# A nanobody interface on protease synthase and sporulation negative regulatory protein PAI 1

The nanobody covered a patch of PAI 1 built from several helices, a short stretch of strand and the loops around them. This surface mixes aromatic and aliphatic side chains with charged ones, and the starting design reached it with all three CDRs and part of its framework.

Target sequence: MSAPLSIGYDRHNRYRNFNRNRLPSLTRSWLQDQIMSFTIRPVNPEDCETILSLIRELAVYEKMLDEVVATPEMIRESLFGDRPDAECLLAEVDGDCVGFALYFFNYSTFLGRQGLYLEDLFVQPEFRKQGIGKALFKKVAEVAVERNCGRMEWSVLDWNEPSIEFYKSMGAEAMEEWTVYRLTGERLKSINKIDSV

Starting nanobody: QVQLVESGGGLVQAGGSLRLSCTASGYSLAIDAMAWYRQAPGKERELVAAIVGARLIDYADSVKGRFTISRDNTKNTVSLQMDSLKPEDTAVYYCNAEIDSILTDDEESFWGQGTQVTVSS

Here is the predicted structure of the unmutated complex.
Amino acid sequence: MSAPLSIGYDRHNRYRNFNRNRLPSLTRSWLQDQIMSFTIRPVNPEDCETILSLIRELAVYEKMLDEVVATPEMIRESLFGDRPDAECLLAEVDGDCVGFALYFFNYSTFLGRQGLYLEDLFVQPEFRKQGIGKALFKKVAEVAVERNCGRMEWSVLDWNEPSIEFYKSMGAEAMEEWTVYRLTGERLKSINKIDSV
Amino acid sequence: QVQLVESGGGLVQAGGSLRLSCTASGYSLAIDAMAWYRQAPGKERELVAAIVGARLIDYADSVKGRFTISRDNTKNTVSLQMDSLKPEDTAVYYCNAEIDSILTDDEESFWGQGTQVTVSS
Repeated sequence: MSAPLSIGYDRHNRYRNFNRNRLPSLTRSWLQDQIMSFTIRPVNPEDCETILSLIRELAVYEKMLDEVVATPEMIRESLFGDRPDAECLLAEVDGDCVGFALYFFNYSTFLGRQGLYLEDLFVQPEFRKQGIGKALFKKVAEVAVERNCGRMEWSVLDWNEPSIEFYKSMGAEAMEEWTVYRLTGERLKSINKIDSV
Repeated sequence: QVQLVESGGGLVQAGGSLRLSCTASGYSLAIDAMAWYRQAPGKERELVAAIVGARLIDYADSVKGRFTISRDNTKNTVSLQMDSLKPEDTAVYYCNAEIDSILTDDEESFWGQGTQVTVSS
């Protein structure tokens, strides 16, 4: 009486879990009948409101929308001012921006060269599983190579095993002996007022 | 540990209405996709309605125009408004949640315990 459900077709994700009772990915089931092309481009000054909109979508995804204080004017100065703080790539589908990657450059003293730090990588849930996130990541790596960077670095949440597996498959290594320390807010602003021991 | 809790099922006369609700807990981020499935006795579980992100909505042909799926953008809650109910809509309705990878084709899928909907003629 039951008919099998076999809409999924991504062989890298499906070969271990395929059976007649397995239901396909909701995202893949809806998008598989459409040929979706996308492009990746650098941002320009006309994109400031679009960038902010995607930042707000990322913040909703992370349940931190109330913490977004950025304005289009802040984004314009930080990305397009005399001394930009970061660079950004947009992914587009049919003229709509559906994801972004934001990165900046740091320095490696032992290499005597800059590095690239990937700060944000986001794709709207509606456009996942189309290769857009992978393409954004690879394009950022291409920027690092073109800029003669000695390394490319980022952070990943410890529980995000699919992303960790992807990074390892690309040859990235976890820097397990290093811990990030962060000093913020009033403690940072008042550091010169704290008595030393 | 994502956990899904359905509510709103019950007994209703043909032509009536019910509203199902499902809330996911145990996940600090927004769930990427949520859906309702149903399974009638002796039949395979089938998709009824789904919403991916904020904007991508789909319905089974048999419920188009009668059922409306919606979700809360700031919560992991999905609802199904079921109008003009028919005896053929009688089934256990299951909430489903999917968390997709940004970088790969991997996903995790989570299911509720189900809620019975019975439509009498």

Every structure and binding effect described here was computed, and none was measured. Numbering runs sequentially along each chain and follows no antibody scheme. All mutations were in the nanobody, and target residues are identified as such. Each variant was compared with its parent, the best design up to that point.

## CDR3 and CDR2 by the target's T27 and W30

D100→W replaced a CDR3 aspartate that hydrogen-bonded to target T27 and formed a salt bridge with target K129. The variant was predicted to be a stronger binder and became the parent. The tryptophan lay against target R28, R128 and K129, with a backbone hydrogen bond to R128, and the pose shifted. Covering the long hydrocarbon stems of these basic residues was probably worth more than pairing with one of their charges.

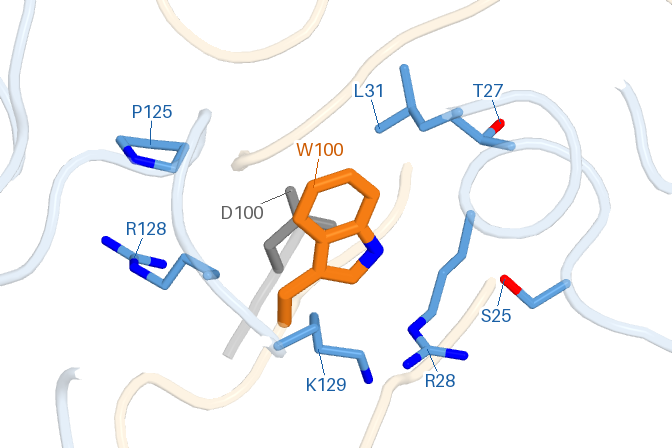
D100→W near target T27, R28, R128 and K129, with the old side chain gray, the new one orange and target residues blue. These views use one predicted model apiece and draw its polar contacts as dashes; the text counts only contacts that most of the models share.

D58→K reversed the charge of a CDR2 residue resting on target W30. Computed against the parent, binding was essentially flat, and the mutation was set aside. Lysine kept the tryptophan contact in a shifted pose, suggesting that charge mattered little here.

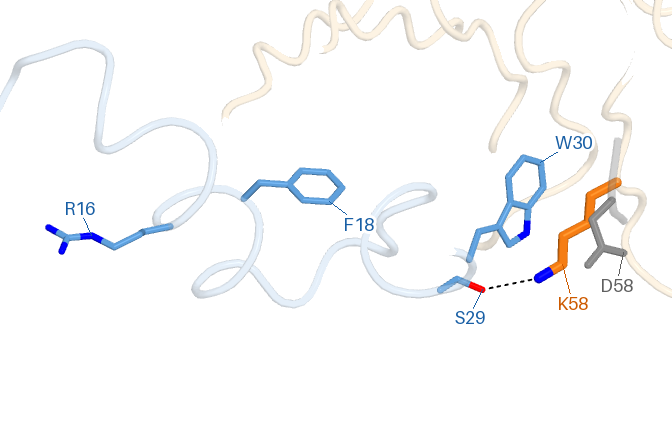
D58→K near target R16, F18, S29 and W30.

## CDR1 and CDR3 around the target's K63, R128 and K129

Y27→N/R55→T/E107→L changed a residue in each CDR. Y27 had touched target W159 and made a backbone hydrogen bond to target K63, while R55 paired with target E126. E107 had contacted target S25 and R28 and paired with target K129. With these mutations, binding would probably be severely compromised. No reliable pose emerged. Removing an aromatic contact along with salt bridges may have been too much, but the causes could not be separated.

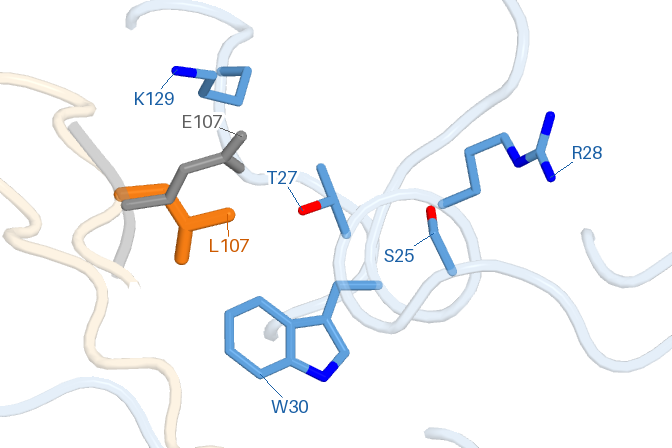
E107→L near target S25, T27, R28 and K129.

S28→D/D32→H/I102→V altered a serine that only grazed the target, an aspartate paired with target R128, and an isoleucine against target V123 and R128. This variant was modelled as a much weaker binder. D28 stayed peripheral, H32 met target P125 and hydrogen-bonded to R128, and V102 touched target L121 and V123. Losing both the salt bridge and the isoleucine's cover of R128 was a plausible cause.

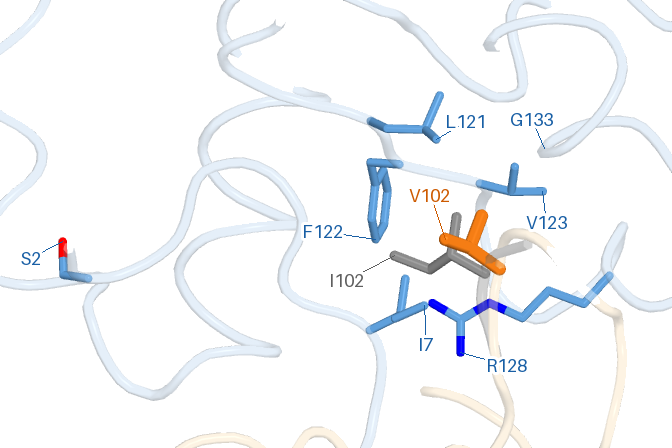
I102→V near target L121, F122, V123 and R128.

S28→T/A30→P/W100→L changed the same serine, the tryptophan on the target's basic cluster, and A30, which touched target Y61 and shared a backbone hydrogen bond with it. The computed effect was about neutral, so the parent stayed. Proline, having no amide hydrogen, touched Y61 without that bond, while T28 gained a backbone bond to target K63. L100 lay against target T27 and R128, hinting that an aromatic ring was dispensable there.

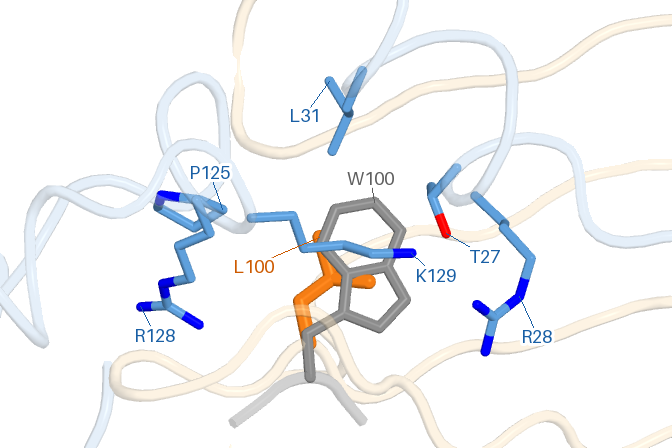
W100→L near target T27, R28, R128 and K129.

L29→R/D58→K/W100→F combined changes at D58 and W100 with replacement of a leucine lying against target Y61, E62, L157 and W159. Binding would probably be left much as it was, and the variant was not kept. R29 retained these neighbors except L157, K58 stayed on target W30, and F100 covered target T27, L31, R128 and K129. Each new side chain apparently offered enough nonpolar surface to stand in for the old.

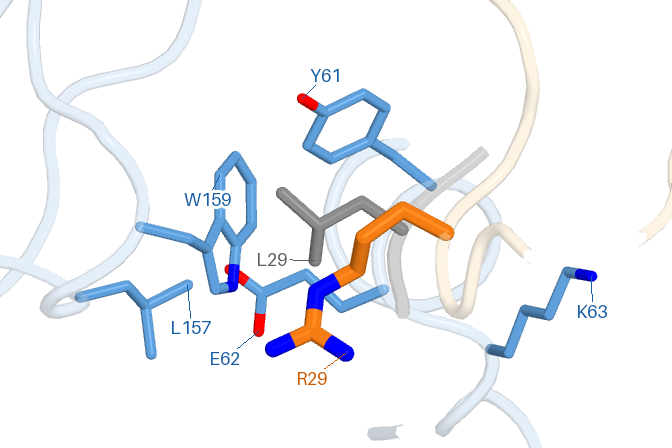
L29→R near target Y61, E62, L157 and W159.

## The CDR3 tip and the target's F166 helix

D105→S/D106→P replaced neighboring aspartates whose backbones hydrogen-bonded to target K129, with D106 also touching target P162. The variant was predicted to bind far more weakly. It gave no dependable pose to inspect. Proline may have distorted the loop, or the loss of D105 may have mattered.

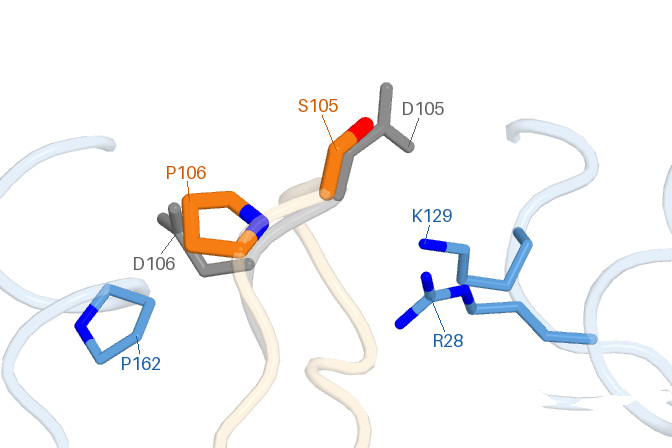
D105→S/D106→P near target R28, K129 and P162.

Y27→R/L103→I changed the tyrosine by target K63 and W159, and the leucine seated among target L121, S163, F166 and Y167. Computed binding was about level with the parent, which was retained. R27 still touched W159. I103 kept S163 and F166 but traded L121 and Y167 for target K134 and F137, so this largely hydrophobic pocket seemed able to accept another aliphatic shape.

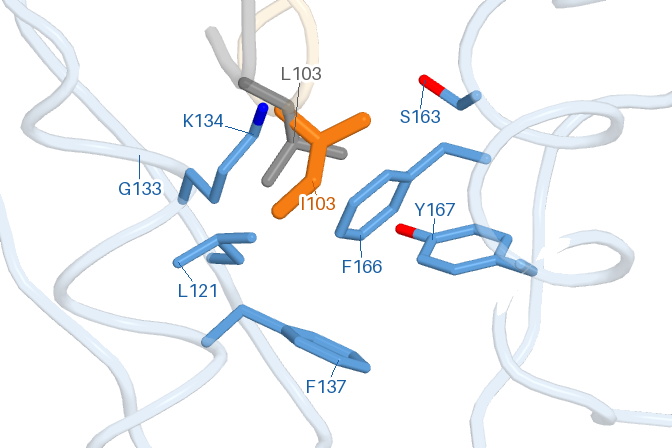
L103→I near target L121, K134, F137, F166 and Y167.

## CDR1 at the target's Y61, and the flanks of CDR3

L29→G removed the side chain that lay against target Y61, E62, L157 and W159. Binding would probably be compromised by this mutation. Glycine only brushed that patch, and as the pose shifted, framework Y37 and L47 lost contacts with the target's L26–W30 segment. The missing nonpolar contact may have been costly while position 100 held tryptophan.

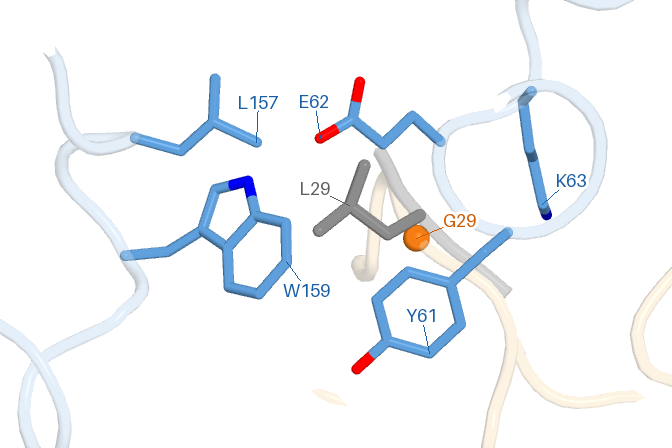
L29→G near target Y61, E62, L157 and W159.

G53→N/L103→I/E107→D changed a glycine at the fringe of target P125 and E126, the pocket leucine, and the glutamate contacting target S25, R28 and K129. The variant was a weaker binder in the prediction. N53 hydrogen-bonded to E126, but neighboring A54 lost its backbone bond to that residue. D107 formed salt bridges with R28 and K129 but no longer reached S25. I103 sat as it had in the earlier neutral variant, which cast more suspicion on the other mutations.

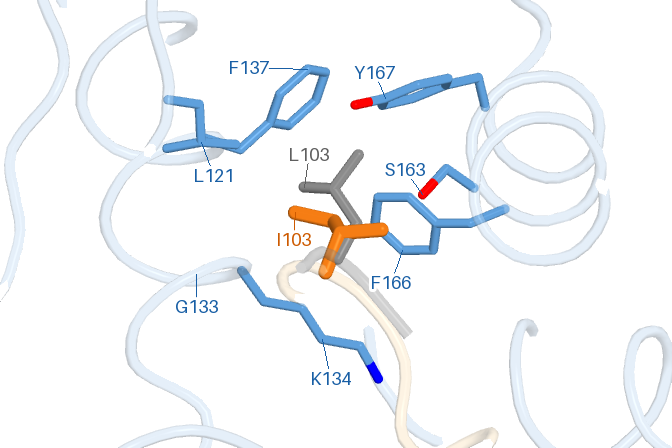
L103→I near target L121, K134, F137, S163 and F166.

L29→G/W100→I removed the leucine by target Y61 and replaced the tryptophan on target R28, R128 and K129. The computed outcome was positive for binding, and this variant became the parent. G29 again made little contact. I100 fitted against target T27, R128 and K129, keeping the backbone bond to R128, while V52 and L56 gained contact with target W30. Since L29→G alone had been unfavorable, isoleucine made the difference in this background, perhaps by letting the nanobody settle differently.

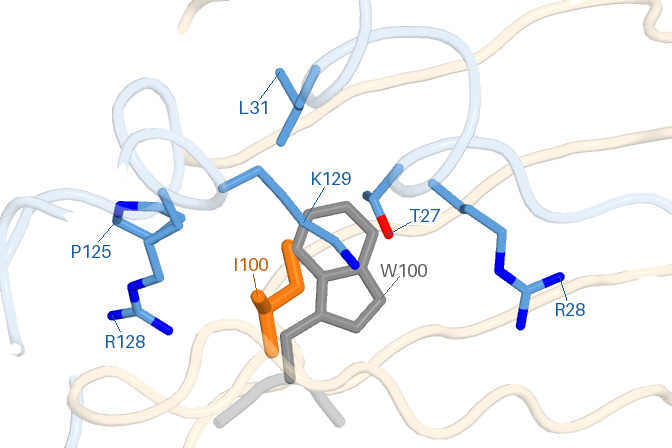
W100→I near target T27, R28, R128 and K129.

## CDR3 along the target's S25–R28 segment and basic cluster

E98→N/T104→E replaced a glutamate hydrogen-bonded to target S25, T27 and the backbone of L26 and T27, and a threonine against target P162 and F166. These mutations would probably impair binding. N98 made no lasting contact, whereas E104 stayed on F166 and paired with target K134. Asparagine was likely too short to sustain the hydrogen-bond network, although I102 also lost contact with the target's strand.

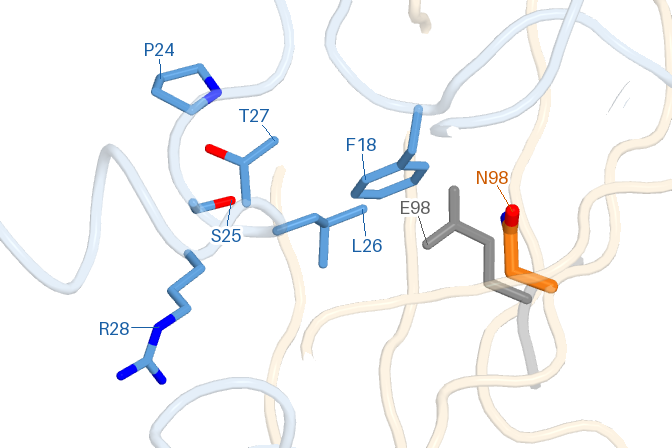
E98→N near target S25, L26, T27 and R28.

D32→S/I100→F/I102→S changed three residues that met target R128: D32 through a salt bridge, I100 alongside target T27 and K129, and I102 alongside target L121, F122 and V123. The variant was expected to be a far weaker binder. No trustworthy pose was found. Phenylalanine at 100 had been tolerated in another background, while both variants altering D32 and I102 fared very badly. That implicated the pair without distinguishing between them.

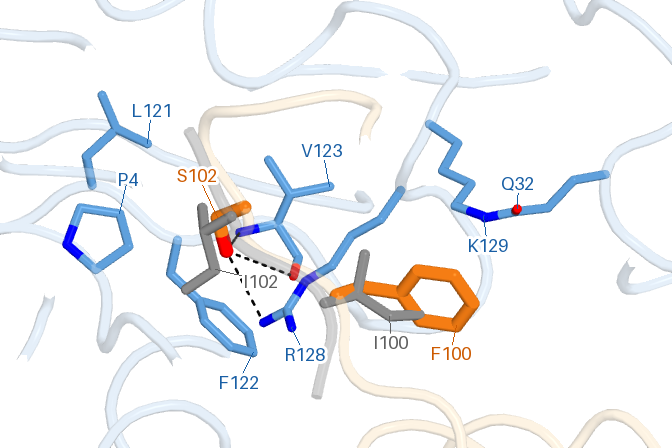
I100→F/I102→S near target L121, V123, R128 and K129.

E107→Y replaced the glutamate that now paired with both target R28 and K129. Relative to the parent, the computed result was negative for binding. Tyrosine touched only K129, and E98 gained a salt bridge to that lysine while losing hydrogen bonds to target L26 and T27. The acid at 107 probably both balanced the basic cluster and helped keep E98 in place.

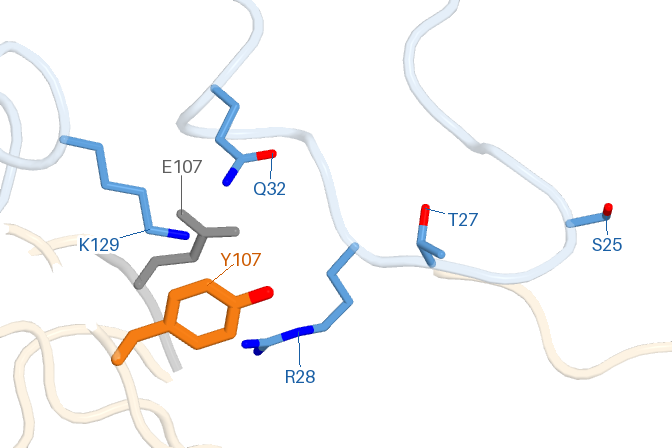
E107→Y near target S25, T27, R28 and K129.

## The edges at the target's Y61, P162 and W159

A30→V/D58→K/D106→A changed the alanine bonded to the backbone of target Y61, the aspartate on target W30, and an aspartate now only skimming target K129 and P162. Binding would probably be improved, and the variant became the parent. V30 kept the backbone bond and added contact with target K63, K58 remained on W30, and A106 settled against P162. D58→K alone had been neutral in an earlier parent, so the new nonpolar contacts were the likelier source, though neither was isolated.

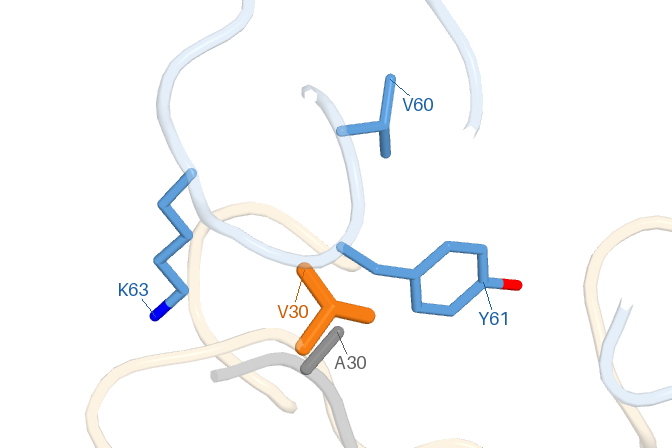
A30→V near target V60, Y61 and K63.

I31→P/E108→L replaced an isoleucine that hardly reached target Y61 and a glutamate with no persistent target contact. The variant was predicted to be a stronger binder and was carried forward. P31 remained marginal, but L108 and I99 both came to lie against target W159. D105 gained a hydrogen bond to target Q32, while E98 lost its bonds to the target backbone. Covering the tryptophan was a plausible benefit, and proline may also have stiffened CDR1.

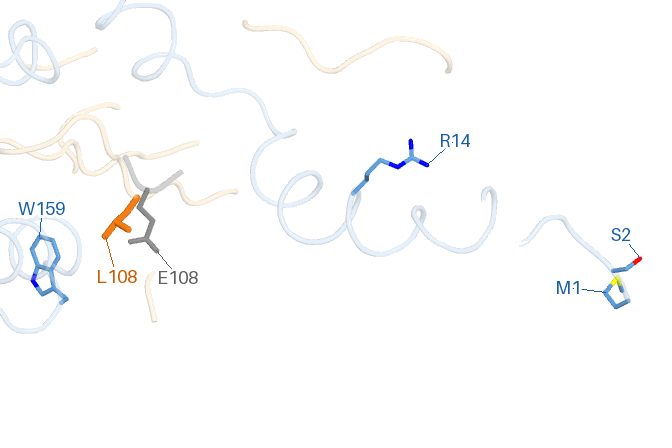
E108→L near target R14 and W159.

## The interface as a whole

The best design overall carried L29→G/A30→V/I31→P/D58→K/D100→I/D106→A/E108→L. It had a confidently modelled interface and was predicted to bind far better than the start.

Final nanobody: QVQLVESGGGLVQAGGSLRLSCTASGYSGVPDAMAWYRQAPGKERELVAAIVGARLIKYADSVKGRFTISRDNTKNTVSLQMDSLKPEDTAVYYCNAEIISILTDAELSFWGQGTQVTVSS

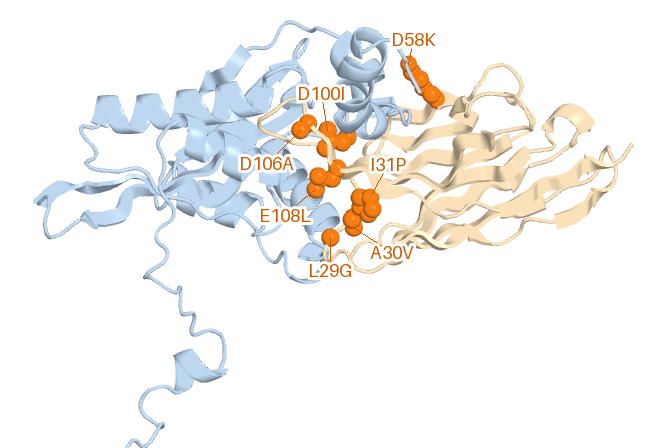
The final complex, with the target pale blue, the nanobody pale orange and side chains that differ from the start as orange spheres.

The predictions favored a hydrophobic CDR3 supported by a few well-placed acids. Position 100 did best with a nonpolar side chain against the stems of target R128 and K129, with isoleucine preferred alongside G29. I102 covered target L121 and V123, and leucine or isoleucine at 103 suited the pocket by target F166. The favored acids were D32 facing target R128, E107 facing target R28 and K129, and E98 reaching target S25 and T27. Of these, only E107 was tested alone.

At the edges, the predictions favored combinations that put valine at 30 against target Y61, alanine at 106 against target P162 and leucine at 108 against target W159. Position 58 accepted either charge beside target W30. They argued against replacing D32 and I102 together, shortening E98, removing the charge at 107, pairing S105 with P106, and using glycine at 29 while tryptophan occupied 100.